The target is PhaE, a subunit of poly(3-hydroxyalkanoate) polymerase, the enzyme that makes storage polyesters in many microbes.

Target sequence: MAEYTTPITTTFEMQRQAIKQGQNAVEQGVEFQQTVSEAFVDSLGSQESAQRRTVELSKTAFHSYLDAMESTVPGAAGSVEEVREAVDEQFEFLLENHAELFENIEEETRDGLDAYDELTTDYLDAMDEQIEMVLEAHEDLEGQSIEAAEQVEDQLEQMQDQVEQVQDQVQEVQEQAQESLEA

The site is a long, helical surface on which hydrophobic side chains are interspersed with polar and acidic ones. The binder is a 66-residue miniprotein that meets it with two helices.

Starting binder sequence: SKEILAKLLEELIRIIESEKYWLTFNYNFNKKKGGDKKKGKKLKKKIKKADKNKDRLIRLLKKLED

The predicted pose of the binder on its target:
Amino acid sequence: MAEYTTPITTTFEMQRQAIKQGQNAVEQGVEFQQTVSEAFVDSLGSQESAQRRTVELSKTAFHSYLDAMESTVPGAAGSVEEVREAVDEQFEFLLENHAELFENIEEETRDGLDAYDELTTDYLDAMDEQIEMVLEAHEDLEGQSIEAAEQVEDQLEQMQDQVEQVQDQVQEVQEQAQESLEA
Amino acid sequence: SKEILAKLLEELIRIIESEKYWLTFNYNFNKKKGGDKKKGKKLKKKIKKADKNKDRLIRLLKKLED
């Protein structure tokens, strides 16, 4: 007896499921961005360490080469010293500024993440509130649609009863008319 | 022997370019969020120093080719 309302209920339920799936997708997207950003910030220490090691290895390689040149090439000391001074200046620049640079990047990026987290939390809260209102209105619309379908069903039953009454009356008149002619 | 020094200089130039990349990243991030102008000027000076340092190494590398 609820066969007229089952397609209505199923359709409205599928629509609400789609809304909830969209909500879930937005939340998952925000959480993914937060996770990627946290991984980036968390990786800055490893990147700083790896680059520092590379600088230190390069420094060691340069000094080993320059020491070998000084000890094996007569008269090279002046040229080697000029290169050594230029190279040592580069290593000093790299090592002095490197840790401060990455600390600044980490601090600035973490501050940005905190602001983003606050904004996205407020956005998700507002979205949840709006979605609850939409789902409540959508449930009300479903109820109205069910009531309308039930009214149509009642009207169709009344019409079918009236048609049956008319058919019975027509058949009765036809039988009476035939009896009158025979007589 | 000259090949070894040239390769070492090229590696150091790459390291300086990597440092410049991170300095530029910090500069642009600070600028986009309406950040501290003093920090921006300090970073810009460090970027210019990285360029000057790279140019010096390139000149040394060219001397090796002569």

Binder helix 1 runs from target F62 and Y65, past target Q51 and L94, to target F40, I105 and E108. Binder helix 2 lies along target Q90, F93 and N97. All structures and outcomes here are computed predictions, plausible but not verified by measurement. Each candidate is made from, and compared with, the parent, meaning the best design so far.

Problem: What does W22M do in binder helix 1?

Solution: It is predicted to destabilize the complex severely and is dropped. Binder W22 nestles among target F40, L44, Q47, L101, F102 and I105. With methionine, the model cannot place the binder reliably, so there are no new contacts to inspect. A thin, flexible chain probably cannot fill the space that the broad indole ring occupies.

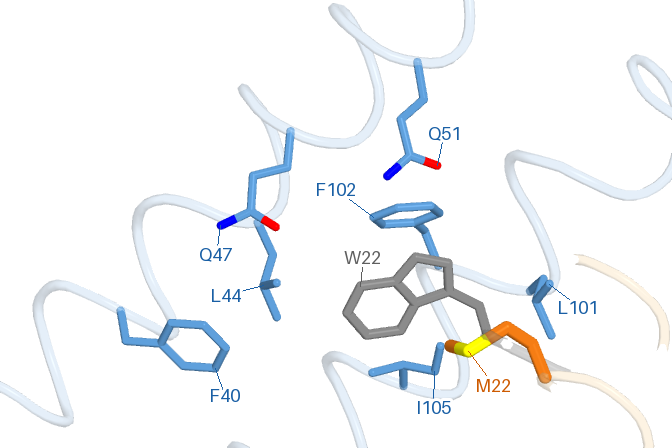
W22M among target F40, L44, F102 and I105, with the old side chain gray, the new one orange and target residues blue. These views use one predicted model apiece and draw its polar contacts as dashes; the text follows the consensus of the predictions, so the two can differ.

Problem: How does N26S fare, one turn further along?

Solution: It is predicted to be harmless but no help, so the parent stays. Binder N26 rests against target L101 and I105, whereas the shorter serine reaches only I105. Binder K42 also loses its salt bridge to target E100. Neither lost contact appears to matter much here.

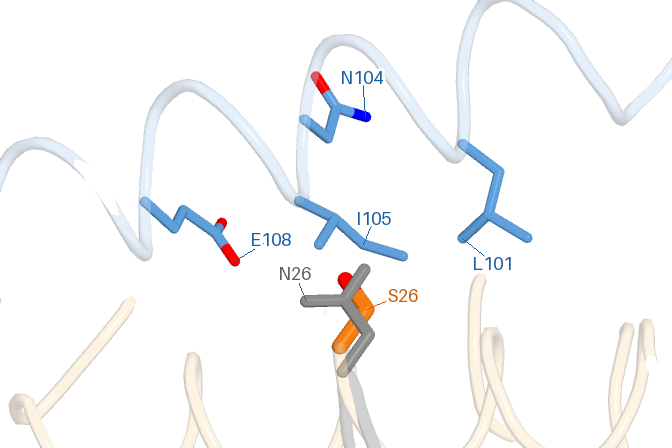
N26S beside target L101, N104, I105 and E108.

Problem: What follows from K33E+A50V+L57V, spread over both helices?

Solution: The predicted effect is negative, and the candidate is set aside. On helix 1, K33 grazes target E108 and D111, while glutamate makes no lasting contact and may be repelled by those acids. On helix 2, V50 and V57 keep the contacts with target F93 and Q90, respectively, although valine suits helices less well than alanine or leucine. Binder I16 also loses target L94. No single mutation can be blamed.

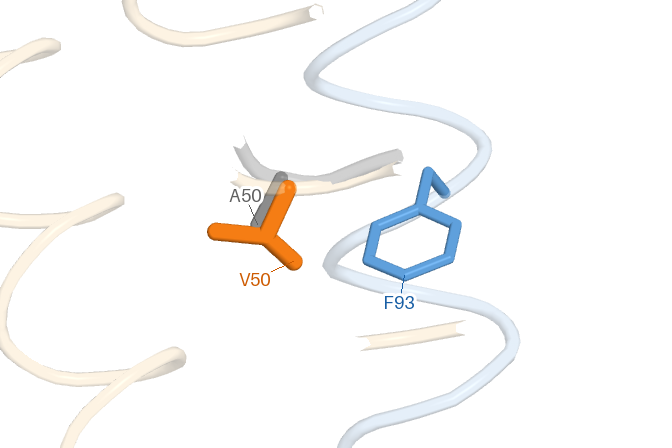
A50V next to target F93.

Problem: What happens with N30Y in helix 1?

Solution: It is predicted to stabilize the complex, and this candidate becomes the parent. Binder N30 has no stable partner, but tyrosine hydrogen-bonds to target N104 and E108 and lies against the latter. Its longer reach seems to outweigh the contacts lost between binder W22 and target L101, binder F29 and target T109, and binder K39 and target E108.

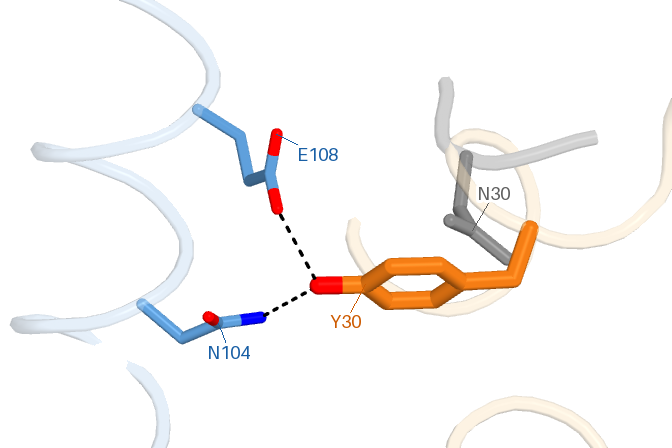
N30Y with target N104 and E108.

Problem: How does the model judge S18N, midway along helix 1?

Solution: The mutation is computed to be favorable and joins N30Y in the parent. Both serine and asparagine hydrogen-bond to target Q51, so the contacts alone do not explain the gain. The longer amide may meet the glutamine with better geometry.

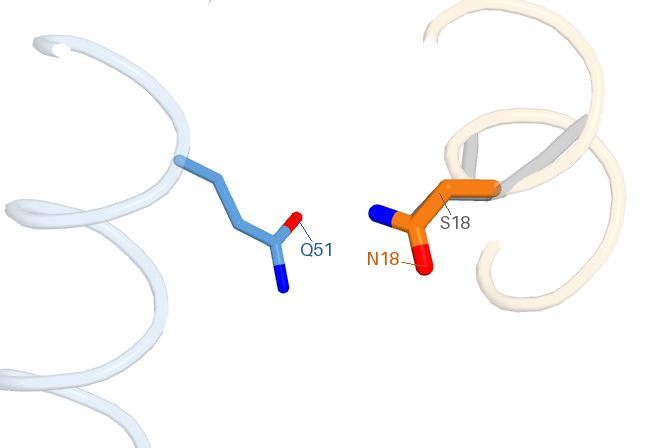
S18N facing target Q51.

Problem: What is the effect of L8F+K42R+K49Q?

Solution: This candidate is less likely to bind, by the model, and is not kept. On helix 1, F8 touches target A61, F62 and Y65, as leucine does. On helix 2, R42 preserves the salt bridge to target E100, and Q49 stays against target F93. The losses lie elsewhere: binder L9 and L12 leave target F62, and binder I15 leaves target T54. Helix 1 may be sitting less snugly, though this candidate cannot show which mutation is responsible.

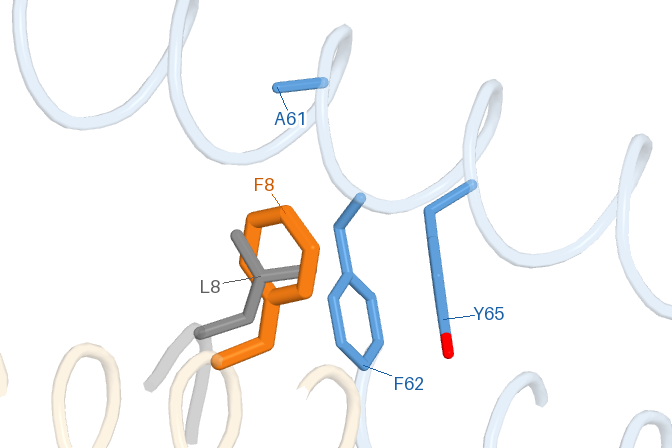
L8F against target A61, F62 and Y65.

Problem: What does L57V do by itself in helix 2?

Solution: The predicted effect is neutral, and the parent is unchanged. Valine, like leucine, leans on target Q90. Binder K46 gains a salt bridge to target E100, while binder I15 loses target T54. The earlier setback with K33E+A50V+L57V therefore probably involves its other mutations, although the parent has changed since.

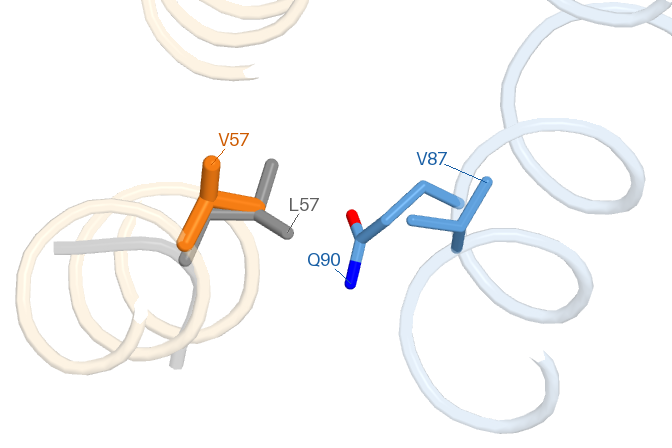
L57V near target V87 and Q90.

Problem: And N53A, one turn back along that helix?

Solution: It is computed to make little difference and is not adopted. Binder N53 both touches and hydrogen-bonds to target Q90. Alanine keeps the touch without the bond, and binder L12 loses contact with the same glutamine. A hydrogen bond can be worth little when water is able to replace it, which may be the case here.

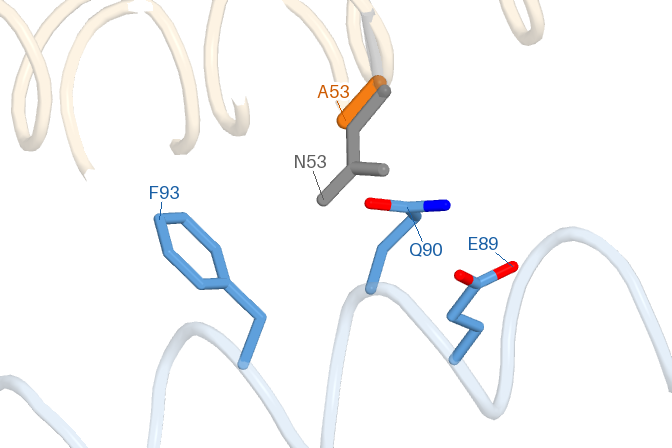
N53A alongside target E89, Q90 and F93.

Problem: How does E19L+N26S+F29S fare, all within helix 1?

Solution: It is predicted to be very harmful, so the parent stands. L19 keeps target L94 and adds target F93, but lacks the glutamate's hydrogen bond to target H98. S26 again holds target I105 without L101. S29 gives up the phenylalanine's contact with target E108, and binder Y30 loses its hold on that residue too. Since N26S alone is harmless in the starting design, suspicion falls on the other mutations or on the combined loss of bulk at binder positions 26 and 29.

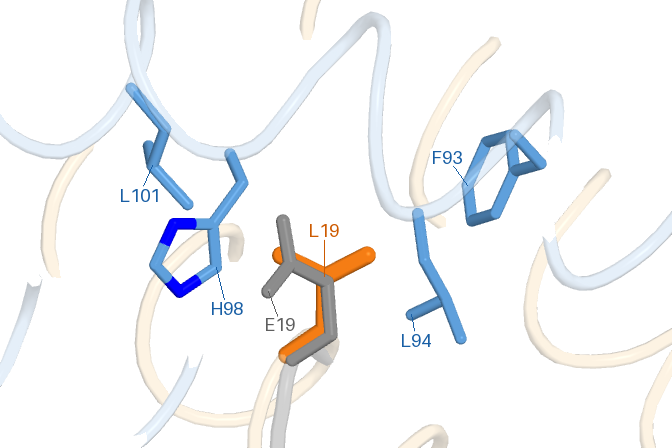
E19L amid target F93, L94, H98 and L101.

Problem: What happens when L8F is made alone?

Solution: It is computed to be unfavorable, and leucine stays. The ring keeps target A61, F62 and Y65, but once more binder L9 and L12 lose target F62, and binder I15 loses target T54. New hydrogen bonds from binder N26 and Y30 to target N104, and a contact from binder L60 to target V83, do not compensate. The bulky ring probably props its neighbors away from the surface, which could also account for the result of L8F+K42R+K49Q.

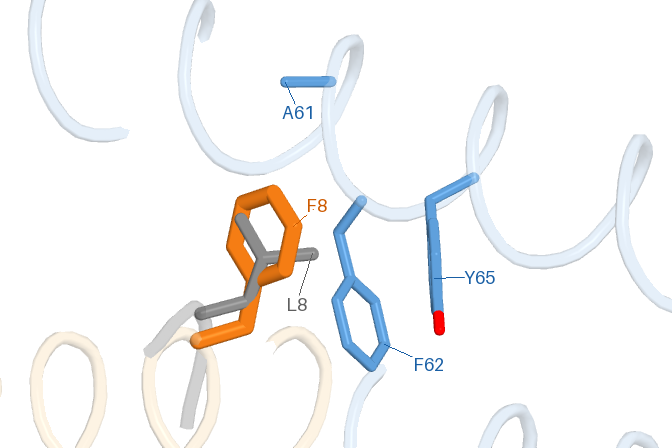
The single mutation L8F with target A61, F62 and Y65.

Problem: What does the model make of F25S+K46L+L57F?

Solution: The predicted effect is strongly negative, and none of the mutations is kept. In the parent, F25 on helix 1 covers target F40 and I105, while K46 and L57 on helix 2 meet target N97 and Q90. The candidate yields no trustworthy bound structure. Removing an aromatic ring from the hydrophobic patch beside binder W22 is a plausible cause, but the helix 2 mutations may contribute.

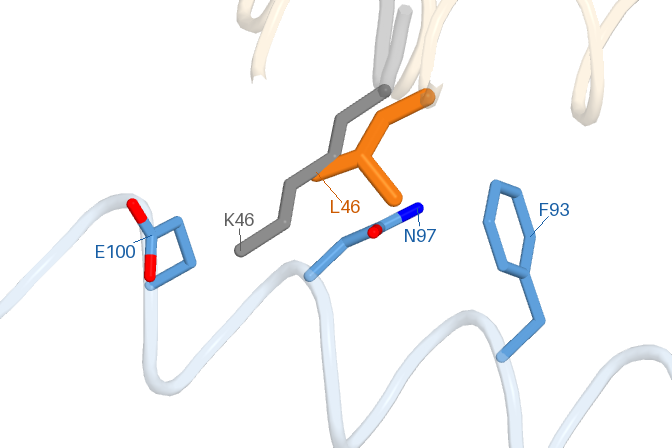
K46L near target F93, N97 and E100.

Problem: What comes of N26L in helix 1?

Solution: The candidate is about as likely to bind as the parent, by the model, and does not replace it. Leucine retains target L101 and I105 and adds target N104. Binder F25 gains target T109, but binder Y30 loses its hydrogen bond to target E108, so gains and losses may cancel.

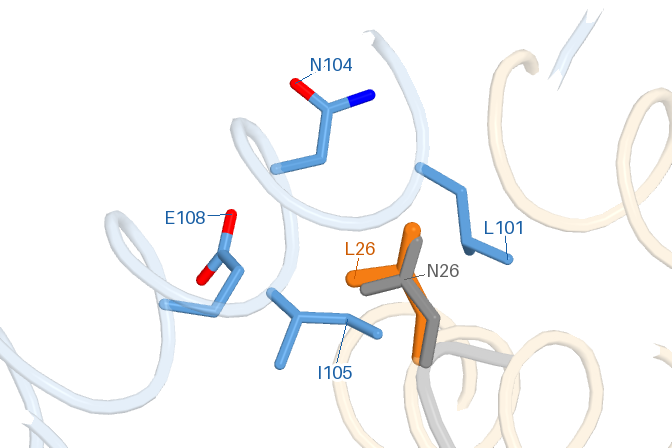
N26L beside target L101, N104, I105 and E108.

Problem: How does I15H+N26L+F29L fare along the same helix?

Solution: It is predicted to be helpful, and all three mutations enter the parent. H15 keeps the isoleucine's contacts with target T54 and L94, adds target V55 and hydrogen-bonds to target S58. L26 again adds target N104, and L29 takes over from phenylalanine against target E108. Elsewhere, binder E11 bonds to target S58, and binder K33 forms salt bridges with target E108 and D111. Binder Y30 loses its hydrogen bond to target E108, and binder K63 its salt bridge to target E82. Histidine seems suited to its partly polar surroundings, but the credit belongs to the combination.

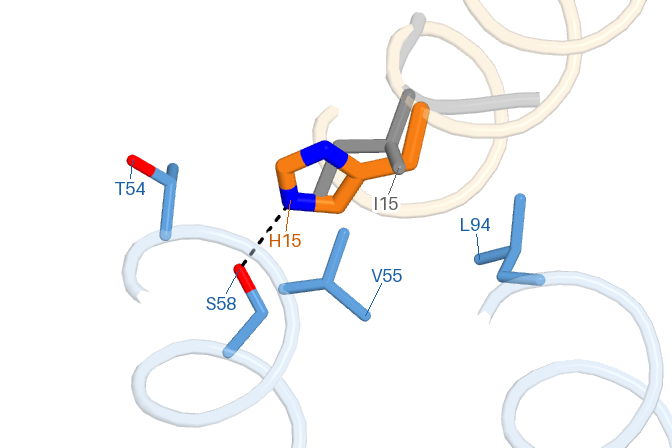
I15H among target T54, V55, S58 and L94.

Problem: What is the effect of A50W in helix 2?

Solution: It is predicted to destabilize the complex, so alanine remains. Alanine touches only target F93, while tryptophan also reaches target L94. Binder E19 and W22 gain target L101, but binder I16 loses target L94 and binder R56 loses target A86. The large ring may be displacing packing that helix 1 already supplies. The candidate containing A50V loses the same I16 contact, which suggests that room here is limited.

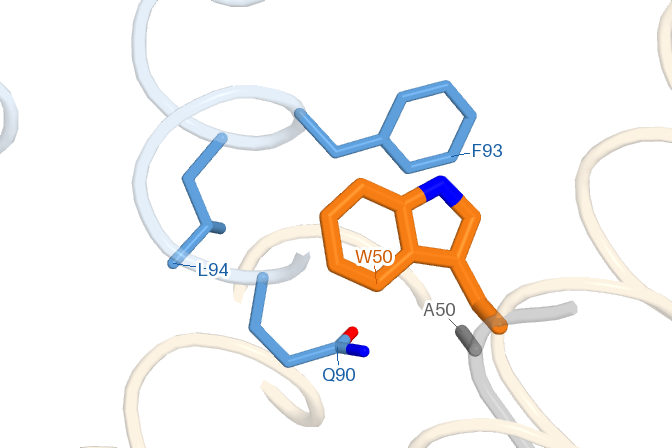
A50W with target Q90, F93 and L94.

Problem: What about R56H, further along helix 2?

Solution: The mutation is predicted to be harmless, without benefit, and is left out. Histidine stays against target A86 but lacks the arginine's salt bridge to target E89. That charge pair apparently contributes little, as is common for salt bridges exposed to water.

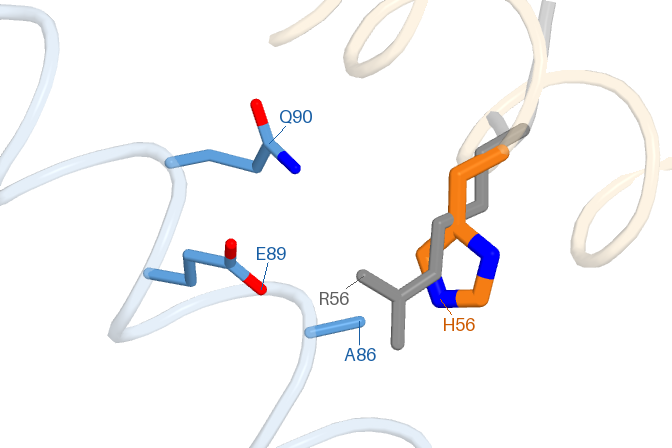
R56H near target A86, E89 and Q90.

Problem: What results from L5Y+E19N+N53Y?

Solution: The predicted effect is roughly neutral, and the parent is retained. On helix 1, Y5 adds target V83 to the leucine's contacts with target F62 and Y65, while N19 keeps target L94 but loses the bond to target H98. On helix 2, Y53 moves the hydrogen bond from target Q90 to target E89 and lies against both, as well as target F93. Binder L12 loses target F62, and binder R56 loses target A86. The individual effects may be small or may offset one another.

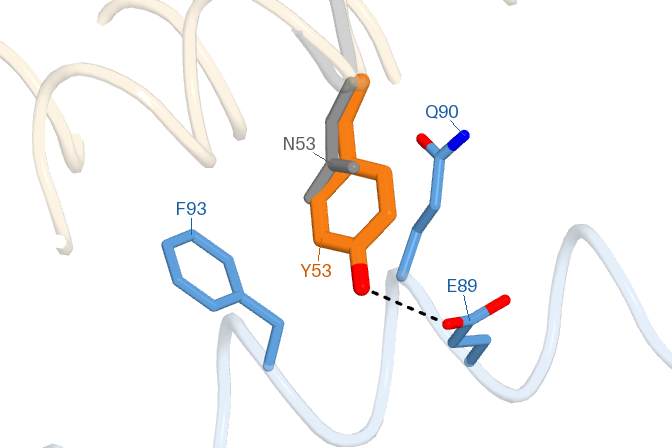
N53Y alongside target E89, Q90 and F93.

The best design overall carries I15H+S18N+N26L+F29L+N30Y. By the model, it is far more likely to bind than the starting design, and its interface is predicted with confidence.

Final binder sequence: SKEILAKLLEELIRHIENEKYWLTFLYNLYKKKGGDKKKGKKLKKKIKKADKNKDRLIRLLKKLED

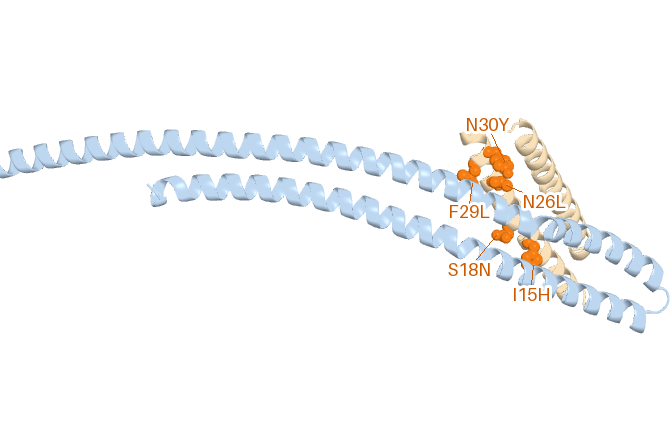
The whole final complex, with the target pale blue, the binder pale orange and the side chains that differ from the start as orange spheres.

Against this target, the predictions favor a binder whose helix 1 carries the interface. They favor tryptophan at binder position 22, among target F40, L44, F102 and I105, probably supported by a large hydrophobic residue at 25. Near target F62 and Y65, binder L5, L8, L9 and L12 supply the packing, with leucine preferred to phenylalanine at 8.

The predictions also favor side chains that reach the target's polar groups: asparagine at binder position 18 for target Q51, and tyrosine at 30 for target E108. Histidine at 15, bonding to target S58, is favored together with leucines at 26 and 29, in a design where binder K33 pairs with target E108 and D111. Binder positions 26, 53, 56 and 57 tolerate the single mutations tried.

The predictions argue against shrinking binder W22 or placing a bulky ring at 8 or 50. Less certainly, because the evidence comes from combinations, they discourage serine at binder positions 25 and 29, leucine at 19 and an acid at 33.